Q: The target is a NIPSNAP domain-containing protein from an unclassified Streptomyces.

Target sequence: MITCHLRYEIDPRQVSAFEEYVTGWIPIVNRLGGTHHGCFLPSEGANDIAYALFSFPSLAAYESYREAIRRDAEARGLWQLSEQTGCIRRFDRTFLRPVTGVTGARATA

Starting nanobody, numbered sequentially: QVQLQESGGGLVQAGGSLRLSCTYSGQIDRFTRMGWFRQAPGKERETVATIYSISGVTQYADAVKGRFTISRDNAKDTVYLEMNSLKPEDTAVYYCASKRIVDYYTSVYNWGQGTQVTVSS

Co-folded model of the target and the binder:
Amino acid sequence: MITCHLRYEIDPRQVSAFEEYVTGWIPIVNRLGGTHHGCFLPSEGANDIAYALFSFPSLAAYESYREAIRRDAEARGLWQLSEQTGCIRRFDRTFLRPVTGVTGARATA
Amino acid sequence: QVQLQESGGGLVQAGGSLRLSCTYSGQIDRFTRMGWFRQAPGKERETVATIYSISGVTQYADAVKGRFTISRDNAKDTVYLEMNSLKPEDTAVYYCASKRIVDYYTSVYNWGQGTQVTVSS
């Protein structure tokens, strides 16, 4: 199990566009073999930093996901949204090993 | 769910213009994306134009870029498709649709009944 941590530097005048972007990835990640853990917008503190977290069973599963999104029409639409609005200035992607045997998330009904 | 009703279709000469309207009712999520689709006889339904609810970003099929314009009036609960420089190959049934993200695994599509657009030579 690996967890992808995304840290976004966003345009604070485009938070609503970014919210559309990052929310749109939730169903894409989940249908292509991942588990999305949530999206987090600026609140208190910095007004231009956002996060997303999702996991895959392995790096091989993540690579298959990367290949699949290249052909995904909804992913293309989201990339066009980000390009047209400039909502994302840059991002960092970090792969992490989750602590297993204890979950911080409630099981979904 | 969301109910969609198209209007404004009809017969028009090549080079002419039409404006399609889609009035929606029911519960619309703020992340509901709206769009126009079309289906010509014997062809698959294809995307024509989409509009994102919050950002207002629009996207168009290559075949209609520069000729068609999608817009949304949230005060009137209406999405428009302005069609200019119409060609016979634009002849199709045009559908209004909404897509709403319901949860992590589910998106729901709602479709209107369609409106016929016929472009004569």
């Amino acid at each position: 199990m690996i967890t992808c941590h995304l840290r976004y530097e966003i345009d604070p005048r485009q938070v609503s566009a970014f919210e559309e972007y990052v929310t749109g990835w939730i169903p894409i990640v989940n249908r292509l073999g991942g588990t999305h853990h949530g999206c987090f917008l600026p609140s208190e503190g910095a007004n231009d930093i956002a996060y997303a977290l999702f996991s895959f069973p392995s790096l091989a599963a993540y690579e298959s996901y990367r290949e699949a999104i290249r052909r995904d029409a909804e992913a293309r639409g989201l990339w066009q949204l980000s390009e047209q609005t400039g909502c994302i200035r840059r991002f960092d992607r970090t792969f992490l090993r989750p602590v297993t045997g204890v979950t911080g998330a409630r099981a979904t009904a | 769910q969301v109910q969609l009703q198209e209007s404004g279709g009809g017969l028009v000469q090549a080079g002419g213009s039409l404006r399609l309207s889609c009035t929606y009712s029911g519960q619309i999520d703020r992340f509901t994306r709206m769009g126009w689709f079309r289906q010509a006889p014997g062809k698959e339904r294809e995307t024509v134009a989409t509009i994102y609810s919050i950002s207002g970003v629009t996207q168009y099929a290559d075949a209609v870029k520069g000729r068609f314009t999608i817009s949304r009036d949230n005060a009137k609960d209406t999405v428009y498709l302005e069609m200019n420089s119409l060609k016979p190959e634009d002849t199709a049934v045009y559908y209004c649709a909404s897509k709403r993200i319901v949860d992590y695994y589910t998106s729901v599509y709602n479709w209107g009944q369609g409106t016929q657009v016929t472009v004569s030579s």

All structures and effects on binding here are computed, and none has been measured.

What does Ser53Leu do in the binder's CDR2, where the serine's backbone hydrogen-bonds to the target's Glu20?

A: It is predicted to weaken binding, so the starting design remains the baseline. The variant has no reliable placement on the target, which leaves the cause unclear.

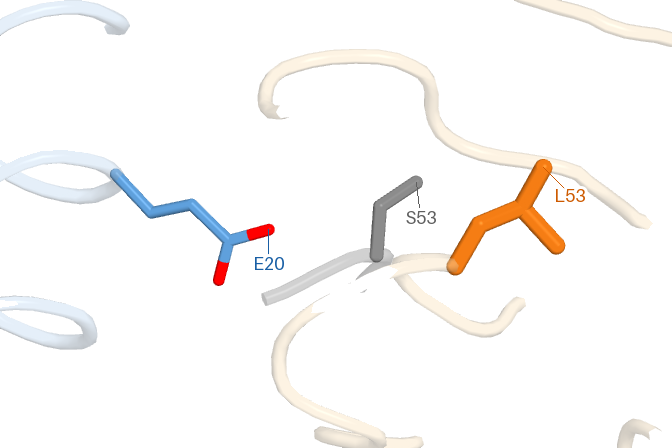
Ser53Leu, overlaid on the baseline pose near target Glu20, with the old side chain gray, the new one orange and target residues blue. These views use one predicted model apiece and draw its polar contacts as dashes; the text counts only contacts that most of the models share.

Q: Next door, binder Tyr52 rests against target Glu20. What about Tyr52Gly?

A: Affinity is expected to drop, and the variant is set aside. No dependable pose emerges. Glycine removes the whole ring and loosens the backbone, and either could unsettle CDR2.

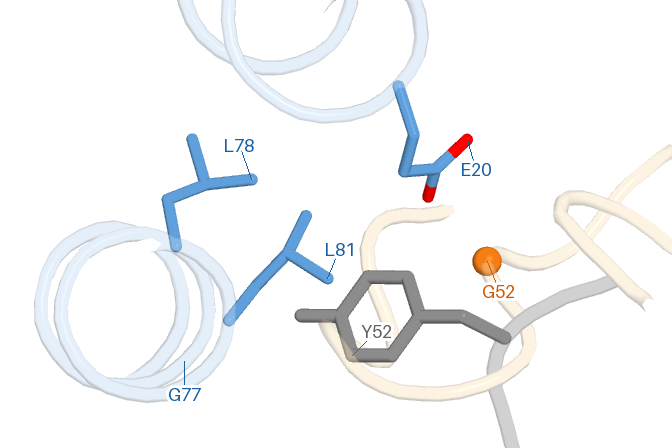
Tyr52Gly with target Glu20, Gly77, Leu78 and Leu81.

Q: Ile54 in CDR2 lies against target Ser16 and Glu20, with a backbone hydrogen bond to the latter. How does Ile54Val fare?

A: The modelled interface improves, and this becomes the baseline. Valine keeps those contacts. Binder Tyr104 gains a hydrogen bond to the target's Cys39 backbone, while binder Gln59 loses one to the Gly77 backbone. The shorter side chain may let the loop settle more comfortably.

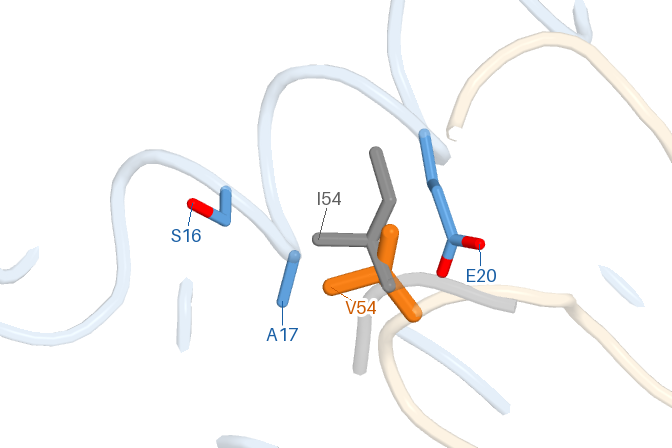
Ile54Val with target Ser16, Ala17 and Glu20.

Q: Ser55 in CDR2 hydrogen-bonds to target Glu20 through both backbone and side chain, and touches Leu81. What follows from Ser55Ala?

A: Predicted binding weakens sharply, so serine stays. The pose becomes uncertain, plausibly because alanine lacks the hydroxyl that helps hold the glutamate.

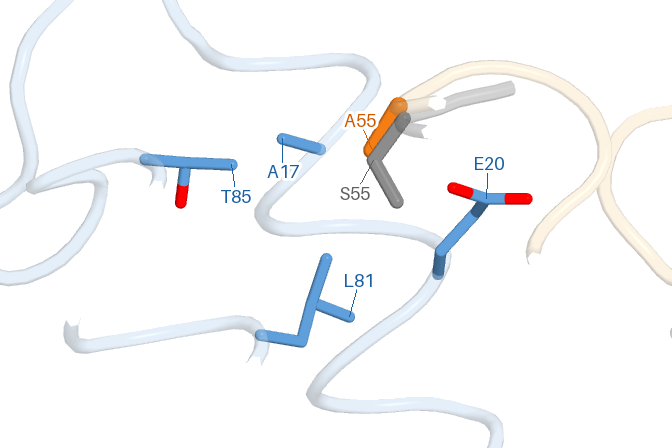
Ser55Ala with target Ala17, Glu20, Leu81 and Thr85.

Q: In CDR1, Phe31 leans on target Glu19 and Thr23. What does Phe31Ile do?

A: It is expected to reduce affinity and is not kept. Without a trustworthy pose the reason is tentative, but a branched side chain may substitute poorly for a flat ring.

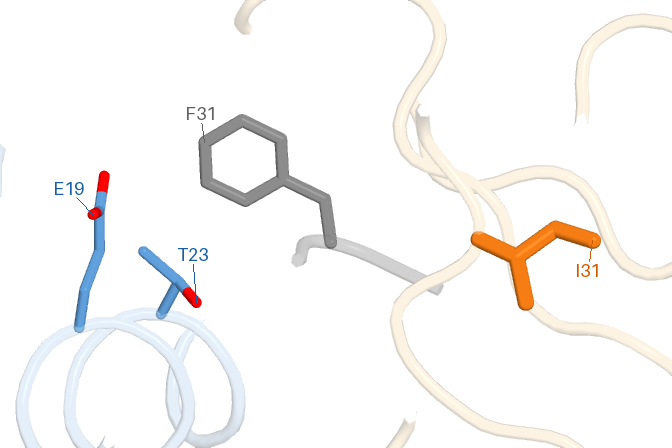
Phe31Ile, overlaid on the baseline pose, with target Glu19 and Thr23.

Q: What about Val57Met together with Asp103Arg? Val57 in CDR2 meets target Leu81 and Gln84, and Asp103 in CDR3 only grazes Ile26.

A: The modelled interface deteriorates, and both are dropped. The variant cannot be placed with confidence, and neither the longer side chain at 57 nor the charge reversal at 103 can be blamed separately.

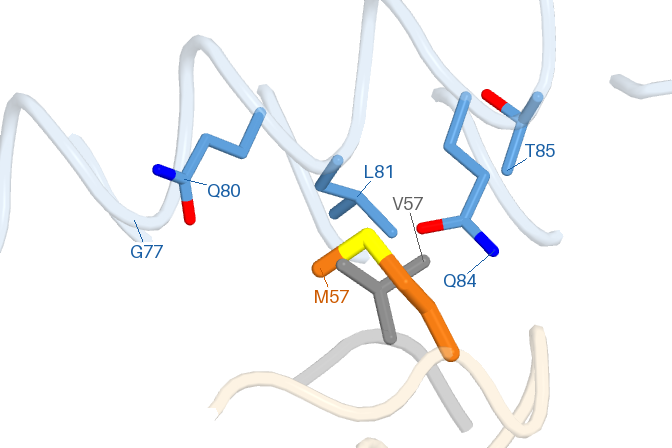
Val57Met with target Gly77, Gln80, Leu81, Gln84 and Thr85.

Q: Thr32 in CDR1 has no consistent contact with the target. What happens with Thr32Leu?

A: This is predicted to strengthen binding greatly, making it the new baseline. Leucine itself only brushes target Glu20, but the pose shifts. Binder Phe31 and Ile101 now reach Glu20, and Ile101 also meets Gly24, while a few other contacts lapse. The benefit seems indirect, perhaps from reseating the loops.

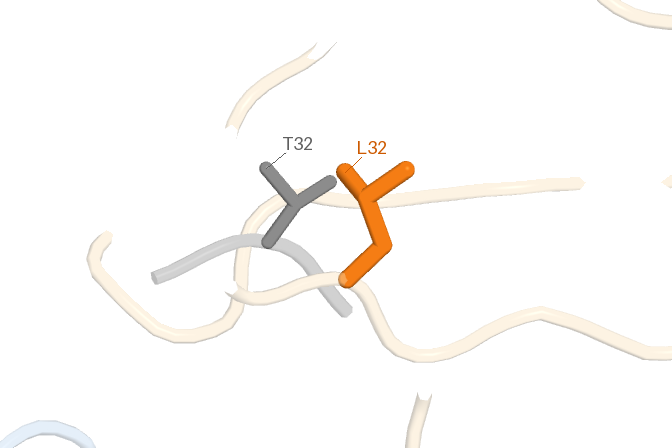
Thr32Leu, with no target residue near enough to be drawn.

Q: In this pose, binder Ser55 has both hydrogen bonds to target Glu20 and touches Ala17 and Leu81. How does Ser55Ala fare here?

A: Expected affinity falls steeply, and the baseline stands. Alanine makes neither bond and only skims target Thr85, while binder Tyr52 and Ile101 lose contacts too. The serine probably anchors more than its own position.

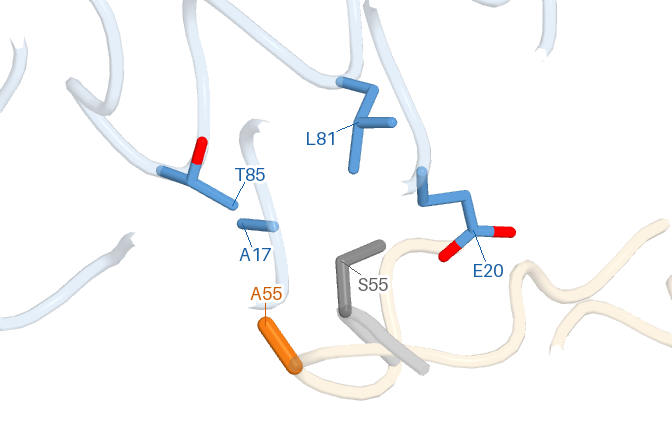
Ser55Ala with target Ala17, Glu20, Leu81 and Thr85.

Q: Arg33 in CDR1 forms a salt bridge with target Glu74, and Ser53 still has its backbone bond to Glu20. What do Arg33Phe and Ser53Ile do together?

A: The pair is expected to enhance affinity and is carried forward. Phe33 lies against Glu74, and Ile53 keeps the backbone bond. The pose moves again, bringing binder Leu32 against Glu20 and Gly24, while binder Arg30 and Phe31 leave Glu19. Closer nonpolar packing may outweigh the lost salt bridges, though neither substitution can take the credit alone.

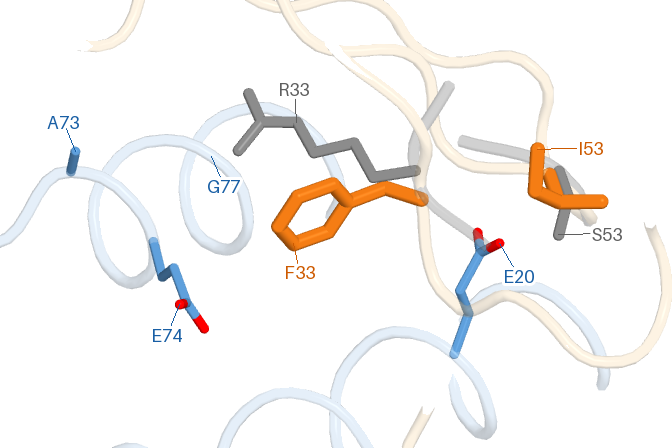
Arg33Phe and Ser53Ile with target Glu20, Ala73, Glu74 and Gly77.

Q: Binder Ser55 retains its two bonds to target Glu20. What does Ser55Ala do on this baseline?

A: The modelled interface deteriorates badly, so serine is retained. This time alanine keeps the backbone bond and touches target Leu81, which points to the missing hydroxyl bond as the main cost.

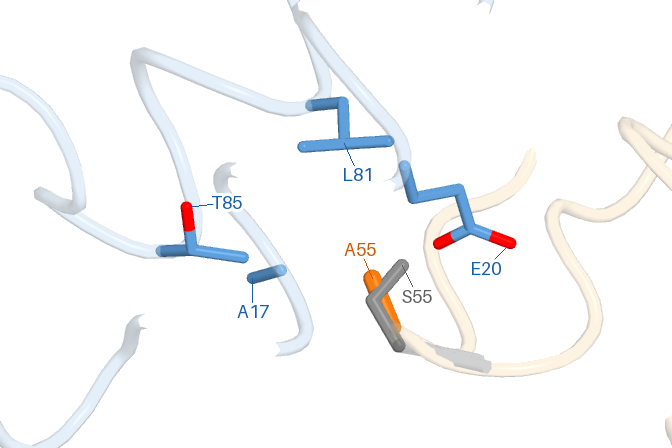
Ser55Ala with target Ala17, Glu20, Leu81 and Thr85.

Q: Thr106 in CDR3 has no lasting contact with the target. What about Thr106Trp?

A: Binding is predicted to be much weaker, and the variant is discarded. Tryptophan reaches target Asn30, but the backbone hydrogen bond to that residue passes from binder Tyr104 to Tyr105, and Leu32 loses Glu20. The bulky ring may push CDR3 out of position.

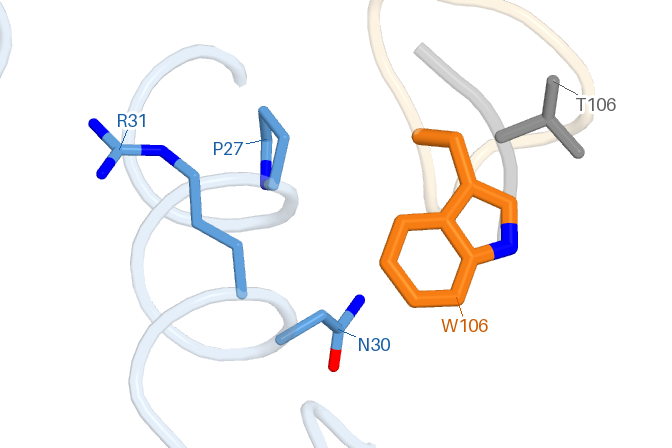
Thr106Trp with target Pro27, Asn30 and Arg31.

Q: Binder Leu32 sits against target Glu20 and Gly24. What is the effect of Leu32Val?

A: It is expected to reduce affinity considerably, so leucine stays. Valine scarcely reaches either residue. Like the original threonine, it is short and branches next to the backbone, which suggests that reach matters here.

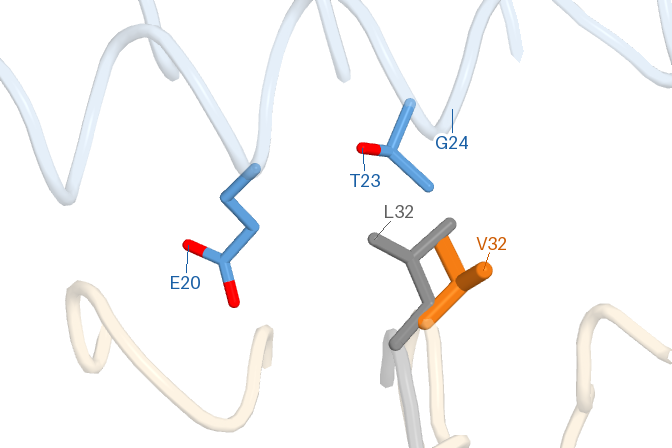
Leu32Val with target Glu20, Thr23 and Gly24.

Q: Binder Tyr52 now contacts target Glu20, Gly77, Leu78 and Leu81, and hydrogen-bonds to the Leu78 backbone. What does Tyr52Arg do?

A: Predicted binding is far weaker, and the baseline holds. There is no convincing pose. Although Glu20 offers an opposite charge, a flexible, charged side chain probably suits the leucine-lined site poorly.

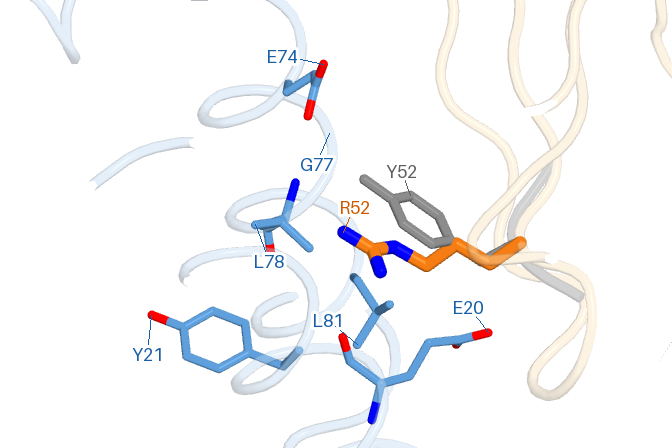
Tyr52Arg, overlaid on the baseline pose, with target Glu20, Tyr21, Glu74, Gly77, Leu78 and Leu81.

Q: Tyr104 in CDR3 covers target Ile26 and Gly38. Its backbone hydrogen-bonds to Asn30, and its side chain to the Cys39 backbone. How does Tyr104Thr fare?

A: The modelled interface deteriorates, so tyrosine is kept. Threonine preserves the Asn30 bond and touches target His36, but gives up Ile26, Gly38 and Cys39. Its hydroxyl is probably too close to the backbone to replace tyrosine's.

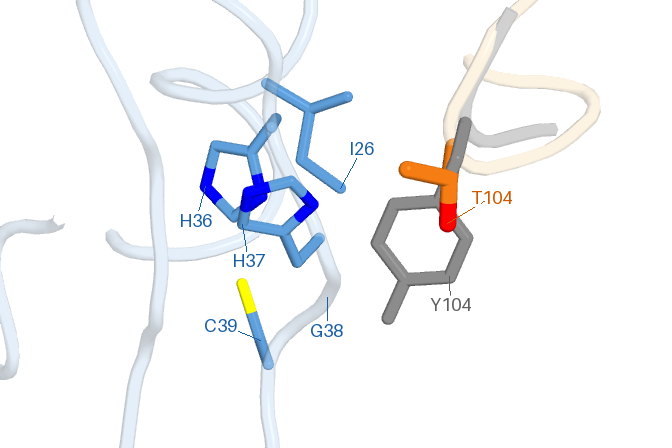
Tyr104Thr with target Ile26, His36, His37, Gly38 and Cys39.

Q: What about Tyr52Trp, at the binder position that meets target Glu20, Gly77, Leu78 and Leu81?

A: A large loss of affinity is expected, and it is not adopted. Tryptophan touches all four but lacks the bond to the Leu78 backbone. Binder Tyr104 also loses its Asn30 bond, although new bonds form elsewhere. The site seems to need tyrosine's size and hydroxyl as well as an aromatic ring.

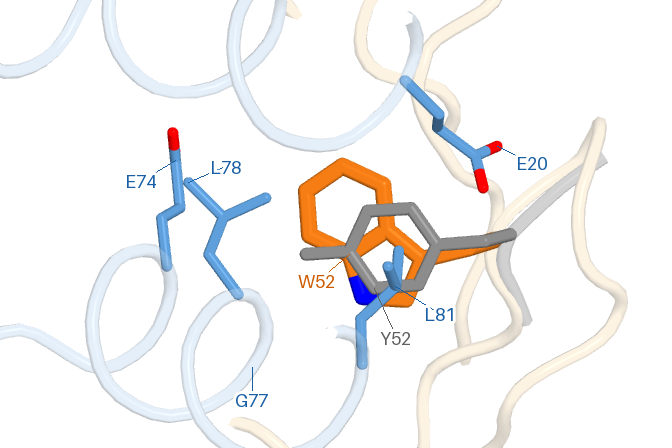
Tyr52Trp with target Glu20, Glu74, Gly77, Leu78 and Leu81.

Q: And Tyr104Gly, removing the binder ring that lies over target Ile26 and Gly38?

A: That is predicted to weaken binding severely, leaving the baseline unchanged. Glycine hardly touches Ile26, the Cys39 bond disappears, and binder Tyr105 takes over the Asn30 bond. Lost packing and a floppier loop probably both contribute.

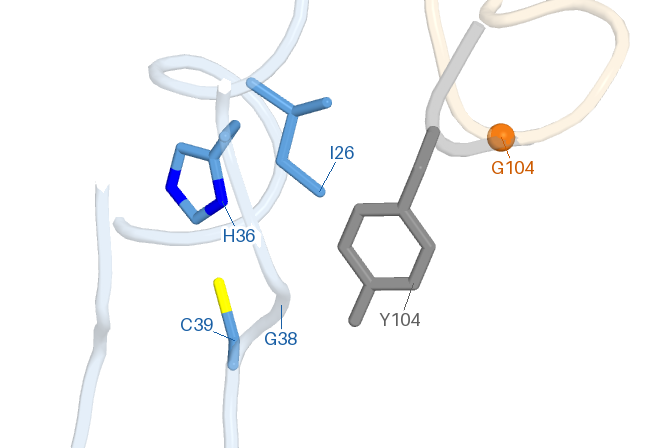
Tyr104Gly with target Ile26, His36, Gly38 and Cys39.

Q: How does Tyr52Asp do, replacing the binder ring between target Glu20 and the two leucines?

A: Expected affinity drops heavily, so tyrosine remains. No reliable pose is found. Aspartate is likely too short to fill the site, and would put a negative charge near Glu20.

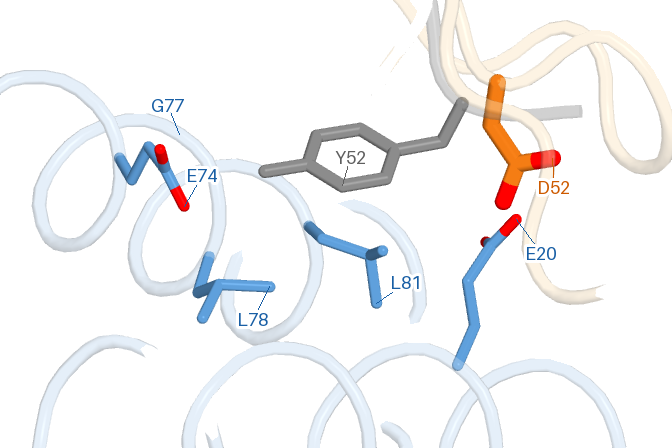
Tyr52Asp, overlaid on the baseline pose, with target Glu20, Glu74, Gly77, Leu78 and Leu81.

Q: What happens with Leu32Phe, where the binder meets target Glu20 and Gly24?

A: It is predicted to weaken binding and is set aside. Phenylalanine keeps both contacts and adds target Thr23 and Leu78, so the contacts do not explain the loss. The rigid ring may simply fit less well than leucine.

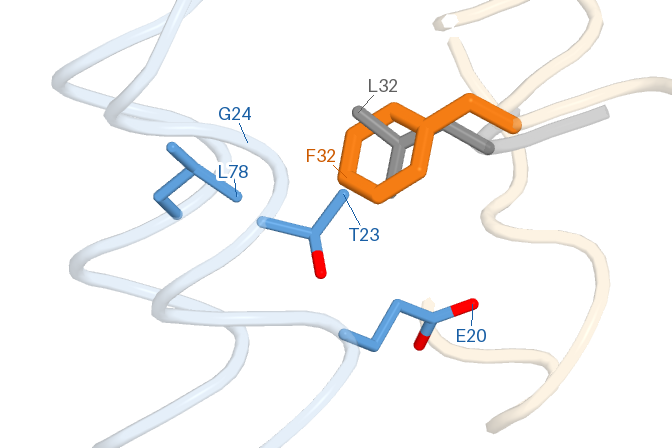
Leu32Phe with target Glu20, Thr23, Gly24 and Leu78.

Q: What about Tyr104Asp, at the binder position that touches target Ile26 and Gly38 and bonds to Asn30 and Cys39?

A: The modelled interface deteriorates markedly, and the baseline stays. Aspartate makes only glancing contact with Ile26 and neither hydrogen bond. Binder Tyr52 also loses its bond to Leu78. A short, charged group seems a poor match for a patch suited to a ring.

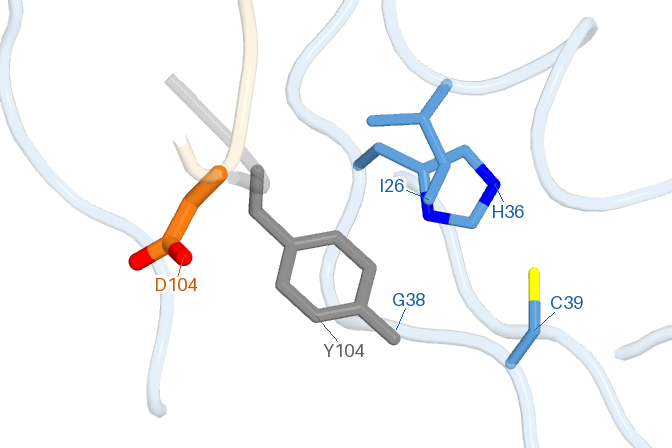
Tyr104Asp with target Ile26, His36, Gly38 and Cys39.

Q: Which design is best overall?

A: The one carrying Thr32Leu, Arg33Phe, Ser53Ile and Ile54Val. It is predicted to bind far more strongly than the starting design, and its interface is modelled with confidence.

Its sequence is: QVQLQESGGGLVQAGGSLRLSCTYSGQIDRFLFMGWFRQAPGKERETVATIYIVSGVTQYADAVKGRFTISRDNAKDTVYLEMNSLKPEDTAVYYCASKRIVDYYTSVYNWGQGTQVTVSS

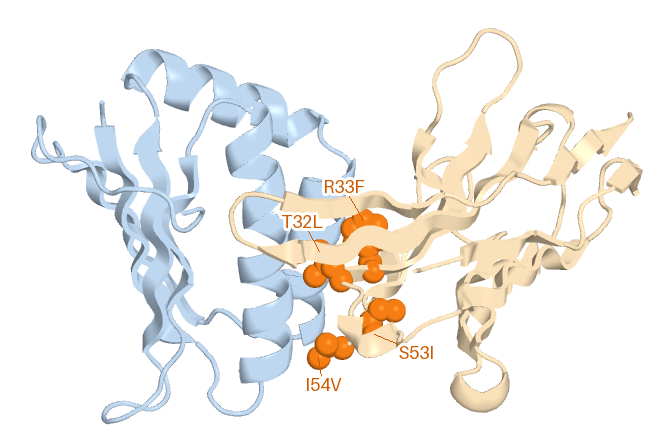
The final complex, with the target pale blue, the binder pale orange and the side chains that differ from the start as orange spheres.

Q: What does this target want from a binder?

A: The predictions favor a CDR2 that grips target Glu20 through the backbones of binder residues 53 to 55 and the hydroxyl of Ser55, with valine preferred to isoleucine at 54. They also favor tyrosines at binder positions 52 and 104, each combining ring packing with a hydrogen bond to the target's backbone, at Leu78 and Cys39 respectively.

Binder position 32 does best with a medium-sized, nonpolar leucine against target Glu20 and Gly24, while Phe33 and Ile53 are supported only as a pair. Binder Lys99 and Asp62 add salt bridges to target Glu74 and Arg76, though no variant tests them.

The predictions argue against losing the Ser55 hydroxyl, replacing either tyrosine with something small or charged, shortening Leu32, and adding bulk at 32, 52 or 106, even where the larger side chain reaches more of the target.